# Side-chain changes in a minibinder against a Meloidogyne AIG2-like protein

The target was a gamma-glutamylcyclotransferase AIG2-like domain-containing protein from Meloidogyne, the root-knot nematodes; the sequence used may represent a single domain. Its site combined loops with parts of strands and helices, and presented acidic, aromatic and proline side chains alongside exposed backbone.

Target sequence: MFLFVYGTLRRGFNNKNSEKLNFLSKWMGKAIVPNAKLYYIKGDEFDYPAMVLNYNDGRDNDGDEIKQTCSNTSVIGDVFQLLDPESTFVWLDEYEECGPESPKPTEYLRKQIKVKLIEDGNGMEINENCWISVNTYIWNWPVENENGDLIAPVVECIESGDWLLHTNNKNK

Starting binder sequence: SKEERKAKYKETRKLFRIYQYLIIVVLLFLSAAAKTGKASPETVREAEQLLKYLETEAEKLRKYLREHAEDADDDDDDDAERGN

The two are predicted to dock like this:
């Protein structure tokens, strides 16, 4: 069972939770989600990313179309094979605050999507079309108002689709 | 004291999250009201006023949390990070 992460759990971060994920999984390489948008969220203590799929994804409960101000982009992330998916998803759902006891609506929902592998577990570029089904956490709150303005806690679109790159540039 | 500052920080973070959930609920209500037209104009105006109040208060709480981030250093807080 595979997990796609695009934010704070990505390989290359050195925090307590990313290290825990690395102990519980095998890195399978890098992937992209085409036709997805990455947003910058201003949280309580720290900032974090949110991935929203194209509005034709049909993921919200109302069937509402969410208009977005950023261009159609790809989101880059890492794929992990979970060694013990059942226990790891209990922890991950709590980490993402979308477990069974979390107040609704949760910021994220865990969903199964297809991603395109672009790099394998040995760091070798994949040039062929290689698609896999993965679990990932999709943003579940409104992003824009009726006028197309971003609404809190969303503060900007990350046009690169790359949280690692974006956070490194902000440190400069 | 250090214990009092840590307790105040935790309660402020909890309060911020309550306001943020209330903001989202009000936004969902306003979106539904706009689509259906079933809410009175007075109710819509009251919800918009509430939204403005909640956003103002939430921003004050966020500013406090960011300015006092050193008081968040409790090794037991495993819910401090999200954003996969």
């Amino acid at each position: 069972m595979f997990l796609f992460v695009y934010g704070t759990l990505r390989r290359g971060f050195n925090n307590k939770n990313s290290e825990k994920l690395n102990f519980l999984s095998k890195w399978m390489g890098k992937a992209i989600v085409p036709n997805a948008k990455l947003y910058y969220i201003k949280g309580d203590e720290f900032d974090y990313p949110a991935m929203v799929l194209n509005y034709n994804d049909g993921r919200d409960n109302d069937g509402d179309e969410i208009k977005q101000t950023c261009s159609n982009t790809s989101v880059i992330g890492d794929v992990f094979q979970l060694l013990d998916p059942e226990s790891t998803f209990v922890w991950l759902d709590e980490y993402e605050e979308c477990g069974p006891e979390s107040p609704k609506p949760t910021e994220y929902l865990r969903k199964q999507i297809k991603v395109k592998l672009i790099e394998d577990g040995n760091g070798m570029e994949i040039n062929e079309n290689c698609w896999i089904s993965v679990n990932t956490y999709i943003w579940n709150w409104p992003v824009e108002n009726e006028n197309g303005d971003l609404i809190a806690p969303v503060v900007e679109c990350i046009e690169s689709g790359d949280w690692l790159l974006h956070t490194n540039n902000k440190n400069k | 004291s250090k214990e009092e500052r840590k307790a105040k920080y935790k309660e402020t973070r909890k309060l911020f999250r309550i306001y943020q959930y209330l903001i989202i609920v009000v936004l969902l209500f306003l979106s539904a009201a706009a689509k259906t037209g079933k809410a009175s104009p007075e109710t819509v105006r009251e919800a918009e006023q509430l939204l403005k109040y909640l956003e103002t208060e939430a921003e004050k709480l966020r500013k406090y949390l960011r300015e006092h981030a050193e008081d968040a250093d409790d090794d037991d807080d495993d819910d401090a990070e999200r954003g996969n």

The 84-residue binder met the site with two helices and a C-terminal tail. All structures and effects on binding described here were computed, and none was measured. Each variant was made from, and compared with, the best design at that point, termed the parent.

## Ile24Val

The Ile24Val variant was predicted to bind the target more tightly than the parent. In the binder's first helix, Ile24 had rested against target Trp141 and Pro142. Valine, one carbon smaller, kept these nonpolar contacts and also met target Pro105. Meanwhile, binder Arg17 exchanged its salt bridge to target Asp44 for one to Glu107, so the benefit may have been partly indirect. The change was carried forward.

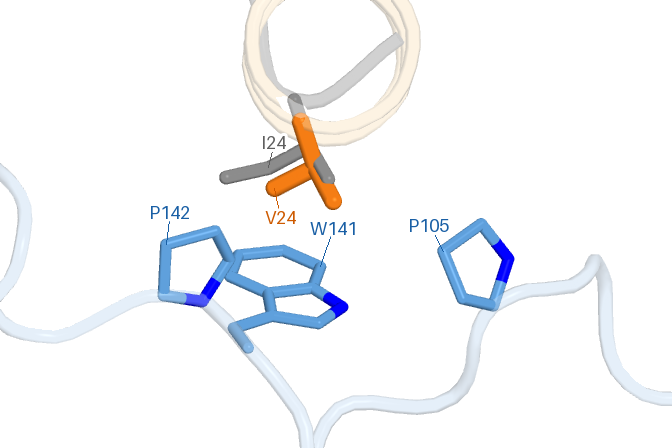
Ile24Val beside target Pro105, Trp141 and Pro142, with the old side chain in gray, the new one in orange and target residues in blue. The close-ups each come from a single predicted structure, whose polar contacts are dashed; the text goes by what most predictions agree on, which may be fewer bonds.

## Val25Arg

Per the model, binding strength moved upward after Val25Arg. This first-helix valine had only grazed target Pro105, whereas arginine hydrogen-bonded to the backbone of target Lys104. Its length and hydrogen-bond donors probably let it use a group that valine could not. Arg25 was retained.

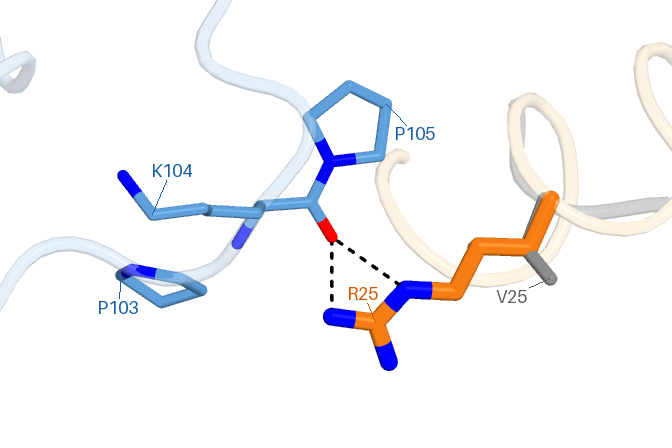
Val25Arg with target Pro103, Lys104 and Pro105.

## Glu81Pro

With Glu81Pro, affinity was expected to stay about the same. In the tail, Glu81 had contacted target Phe46 and Tyr95, with a backbone hydrogen bond to the latter. Proline lay against the rings of target Phe46 and Tyr48 instead, apparently an even trade. The parent was kept.

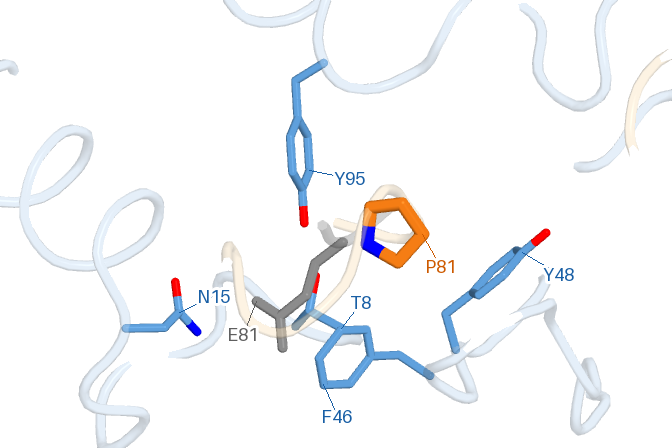
Glu81Pro among target Phe46, Tyr48 and Tyr95.

## Ala80Glu

The modelled complex with the Ala80Glu variant was far weaker than that with the parent. Ala80, in the tail, had no persistent target contact. Glutamate reached target Phe46 but brought its negative charge close to target Glu45. Binder Arg82 and Asn84 also lost backbone hydrogen bonds to target Thr8 and Tyr6, respectively, suggesting that repulsion had unsettled the tail. The change was dropped.

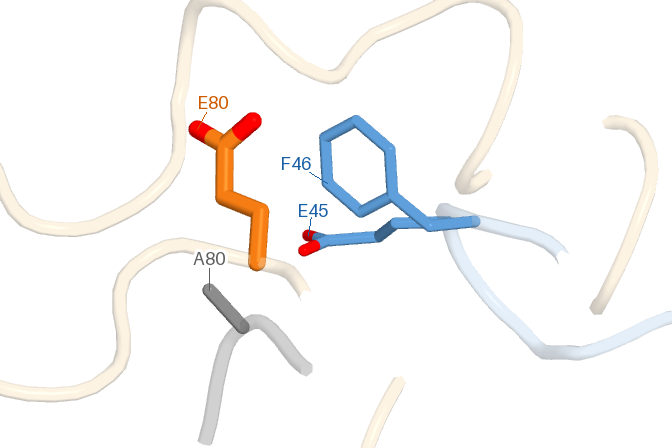
Ala80Glu near target Glu45 and Phe46.

## Tyr9Arg, Val24Ile and Arg25Gln

Computed binding strength fell sharply after Tyr9Arg, Val24Ile and Arg25Gln, all in the first helix. Arg9 replaced the tyrosine's hydrogen bond to target Glu45 with a salt bridge, and Ile24 kept the valine's contacts with target Pro105 and Trp141. The shorter Gln25 lost the hydrogen bond to the backbone of target Lys104, and binder Arg17 switched from target Glu107 back to Asp44. Either could have contributed, but no single change could be blamed, and none was kept.

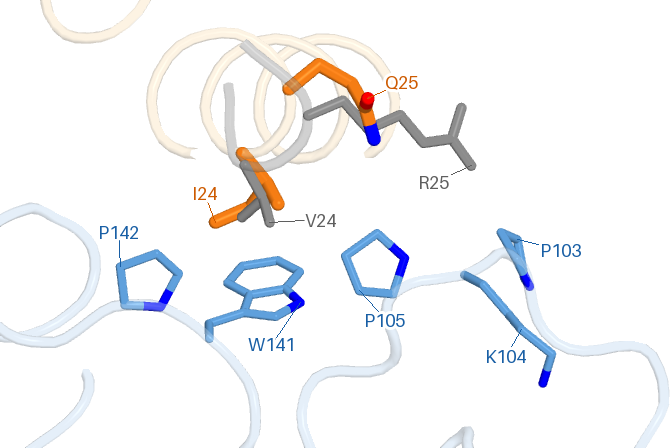
Val24Ile and Arg25Gln with target Lys104, Pro105, Trp141 and Pro142.

## Arg17Lys

With Arg17Lys, affinity was predicted to decrease greatly. From the first helix, Arg17 had formed salt bridges with target Glu97 and Glu107. The variant could not be placed reliably on the target, so its contacts were unknown. Because lysine preserves the charge, the reach and broad guanidinium group of arginine probably mattered. Arg17 stayed.

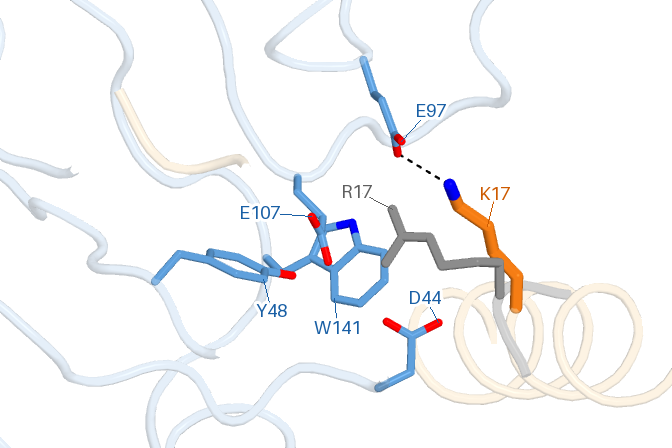
Arg17Lys with target Asp44, Tyr48, Glu97, Glu107 and Trp141.

## Ala72Leu

The Ala72Leu variant was predicted to bind far less tightly than the parent. At this loop position, alanine and leucine alike only brushed target Glu45. Elsewhere, binder Arg13 lost its salt bridge to target Asp44, and binder Glu81 its backbone hydrogen bond to target Tyr95. The local contacts did not explain the result, although added bulk may have displaced the loop. The change was discarded.

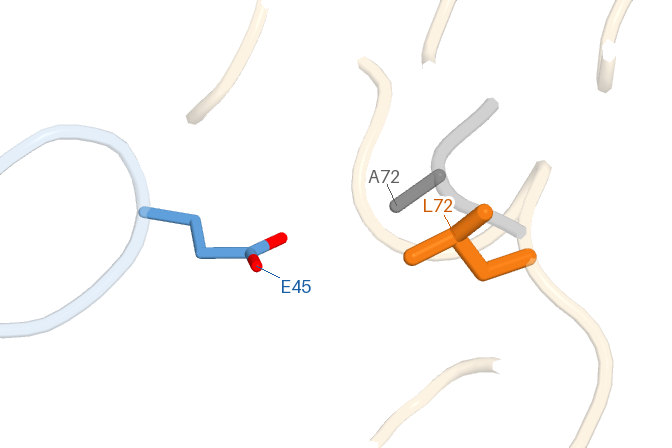
Ala72Leu beside target Glu45.

## Gln20Arg, Asp77Pro and Glu81Pro

In the model, binding weakened after Gln20Arg, Asp77Pro and Glu81Pro. In the first helix, Arg20 kept the glutamine's contact with target Trp141, reached Pro153, and added a hydrogen bond to Tyr48 and a salt bridge to Glu107. In the tail, Pro77 gave up a marginal contact with target Lys16, while Pro81 stayed against target Phe46. Crowding of arginines around target Glu107, or backbone restriction by Pro77, may have outweighed the new interactions. The parent was unchanged.

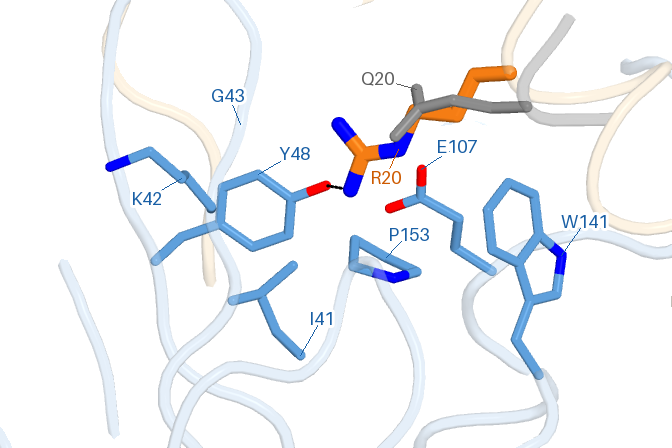
Gln20Arg among target Tyr48, Glu107, Trp141 and Pro153.

## Leu65Val, Asp77Leu and Glu81Pro

With Leu65Val, Asp77Leu and Glu81Pro, affinity was expected to increase. Val65, in the second helix, preserved the leucine's contact with target Asp44. Leu77, like the aspartate, made only glancing contact. Pro81 lay against target Phe46 and Tyr48, and its backbone hydrogen-bonded to target Thr8 as well as Tyr95.

Removing negative charges near an acidic site may have helped. Since Glu81Pro alone had been neutral, the gain presumably required at least one of the other changes. All three were carried forward.

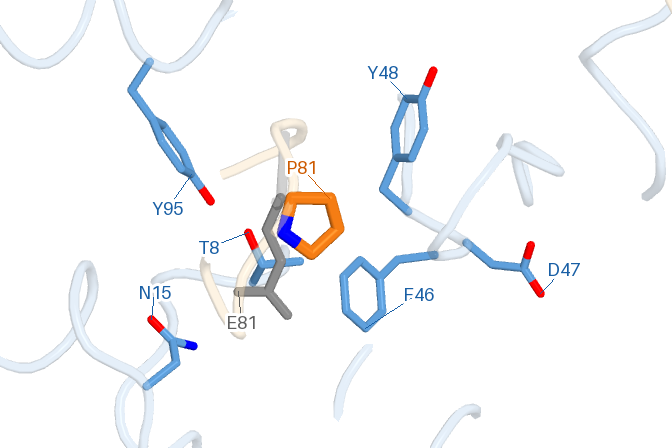
Glu81Pro with target Thr8, Phe46, Tyr48 and Tyr95.

## Tyr9Asn, Tyr21Ile and Lys35Asn

The variant carrying Tyr9Asn, Tyr21Ile and Lys35Asn was predicted to bind much less tightly than the parent. Along the first helix, Tyr9 had hydrogen-bonded to target Glu45, Tyr21 had leaned on target Pro103 and Trp141, and Lys35 had no lasting partner. No dependable arrangement of the new complex emerged. Loss of the aromatic contacts was a plausible cause, but the changes were not separated. None was adopted.

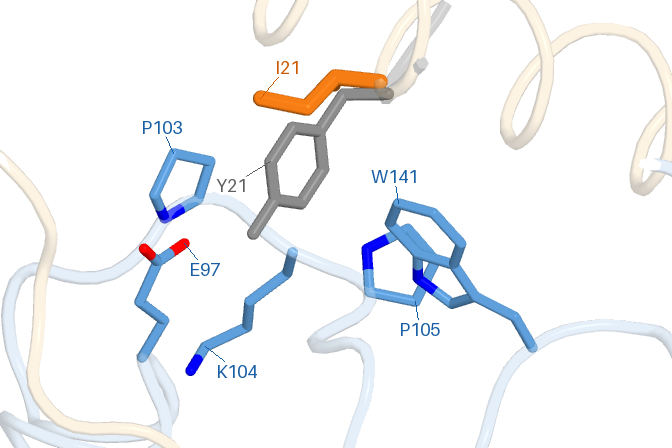
Tyr21Ile near target Pro103 and Trp141, with the variant superimposed on the parent's pose.

## Ser31Lys

Modelled binding moved neither clearly up nor down after Ser31Lys. Neither side chain engaged the target steadily from this part of the first helix, so the added charge probably had no partner. Ser31 remained.

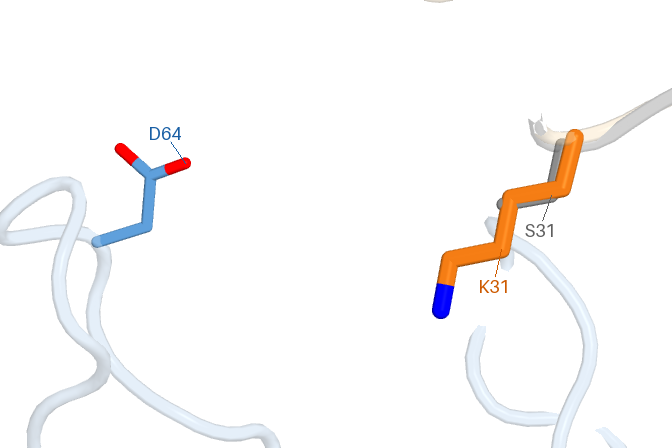
Ser31Lys shown with target Asp64.

## Arg17Lys in the updated parent

When Arg17Lys was made in the updated parent, predicted affinity again decreased greatly. This time the contacts could be examined: lysine kept the salt bridge to target Glu97 but lost the one to Glu107. This supported the inference that arginine suited the position by spanning both carboxylates. The change was rejected.

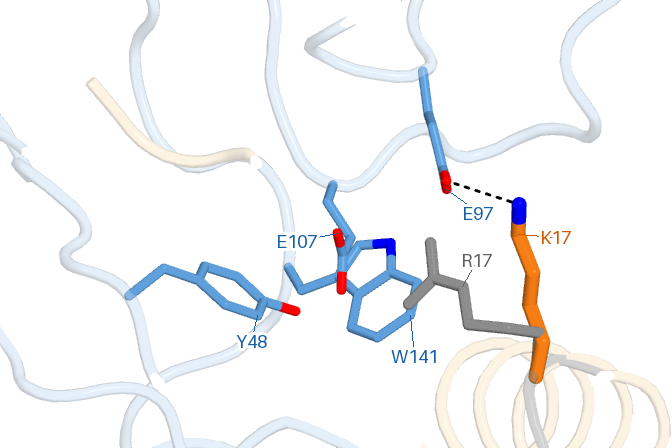
Arg17Lys with target Tyr48, Glu97, Glu107 and Trp141.

## Arg66Lys, Ala80Trp and Asn84Tyr

The complex with the Arg66Lys, Ala80Trp and Asn84Tyr variant was computed to be weaker than that with the parent. In the second helix, Lys66 retained the salt bridge to target Asp47 but lost the hydrogen bonds to the backbone of Gly43 and Asp44. Trp80 met target Asp44 and Phe46, where alanine had met Asn15 and Tyr95. The terminal Tyr84 gained contacts with target Leu92, Tyr95 and Tyr108 but lost backbone hydrogen bonds to Thr8, Leu9 and Glu96.

Binder Pro81 also left its aromatic partners. The large rings may have reseated the tail less favorably, although no change was isolated. The parent was kept.

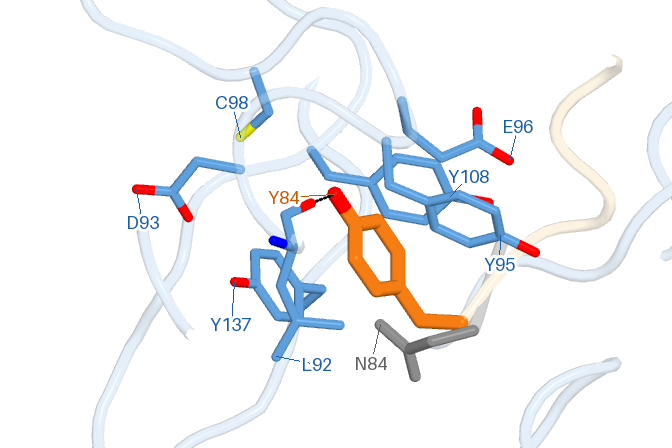
Asn84Tyr among target Leu92, Tyr95, Glu96, Tyr108 and Tyr137.

## Arg66Leu, Asp78Tyr and Arg82Gln

Per the model, binding strength dropped steeply after Arg66Leu, Asp78Tyr and Arg82Gln. Binder Arg66 had engaged target Asp47 and the adjoining loop. In the tail, Asp78 had been peripheral, whereas Arg82 had hydrogen-bonded to target Tyr48 and paired with Glu97 and Glu107. The variant's position on the target was uncertain, but the loss of positive charges facing acidic residues was a likely contributor. The changes were discarded.

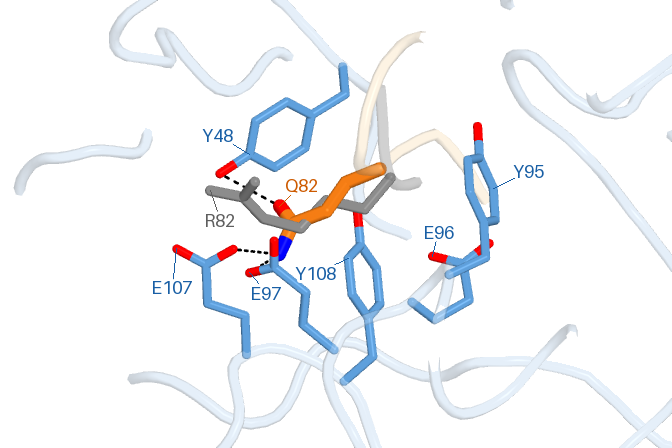
Arg82Gln with target Tyr48, Glu96, Glu97 and Glu107.

## Arg17Trp

With Arg17Trp, affinity was expected to decrease. Tryptophan forfeited the salt bridges to target Glu97 and Glu107, but lay against Gly43, Asp44 and Glu107 and hydrogen-bonded to Asp44. These contacts may have partly compensated, which would explain a smaller penalty than with lysine. Arg17 was retained.

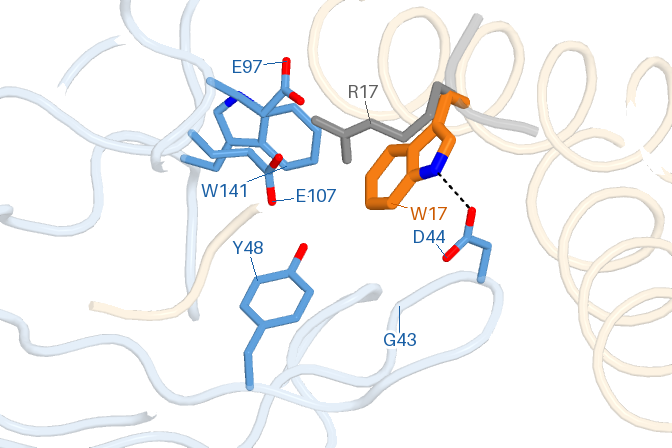
Arg17Trp among target Gly43, Asp44, Glu97 and Glu107.

## Tyr9Lys, Val24Ile and Arg66Lys

The Tyr9Lys, Val24Ile and Arg66Lys variant was predicted to bind about as tightly as the parent. Lys9 formed a salt bridge to target Glu45 in place of a hydrogen bond, and Ile24 traded target Pro105 for Ile151. Lys66 lost the arginine's polar network and merely skimmed target Asp44. Elsewhere, binder Arg25 released target Lys104, while binder Lys10 and Arg17 gained salt bridges to target Glu94 and Asp44, respectively. Gains and losses apparently balanced, and the parent stood.

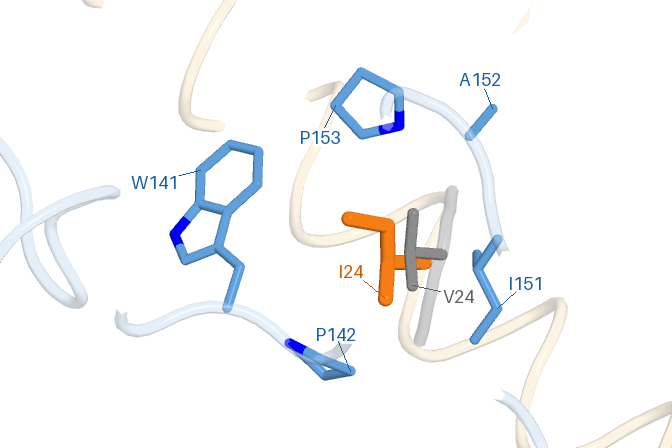
Val24Ile near target Trp141, Pro142 and Ile151, with the parent superimposed on the variant's pose.

## The design with Ile24Val, Val25Arg, Leu65Val, Asp77Leu and Glu81Pro

The best design overall carried these five changes. It was predicted to bind far more tightly than the starting design, through a confidently modelled interface.

Final binder sequence: SKEERKAKYKETRKLFRIYQYLIVRVLLFLSAAAKTGKASPETVREAEQLLKYLETEAEKLRKYVREHAEDADDDDLDDAPRGN

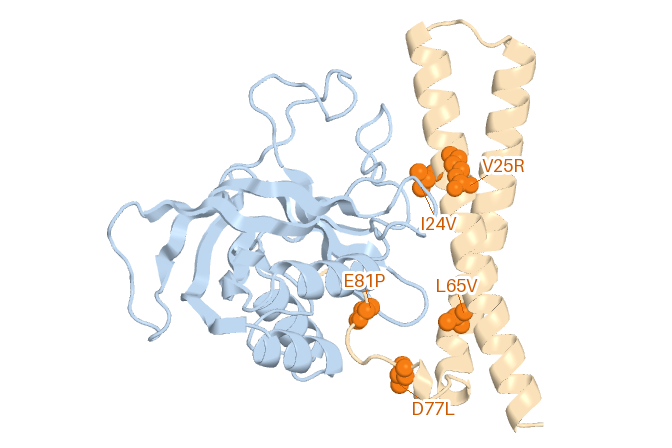
The final complex, with the target in pale blue, the binder in pale orange and side chains that differ from the start as orange spheres.

The predictions favored a binder that met the target's acidic residues with well-placed arginines. The clearest case was binder Arg17, which spanned target Glu97 and Glu107 and was matched by neither lysine nor tryptophan. Binder Arg82 shared those partners, while binder Tyr9, Arg13 and Arg66 engaged target Asp44, Glu45 and Asp47 between them. These were not changed singly, and lysines at binder positions 9 and 66 were tolerated in one combination.

Against target Trp141 and the nearby prolines, the preferred binder offered an aromatic Tyr21 and a compact, nonpolar Val24, with a long hydrogen-bond donor at position 25. Its tail was less acidic than at the start and ended in Gly83 and Asn84, whose backbone paired with the target loop from Tyr6 to Leu9. The predictions argued against glutamate at binder position 80 and leucine at 72. Less specifically, they disfavored combinations that removed both interface tyrosines, stripped the charge from positions 66 and 82, or put large rings at 80 and 84.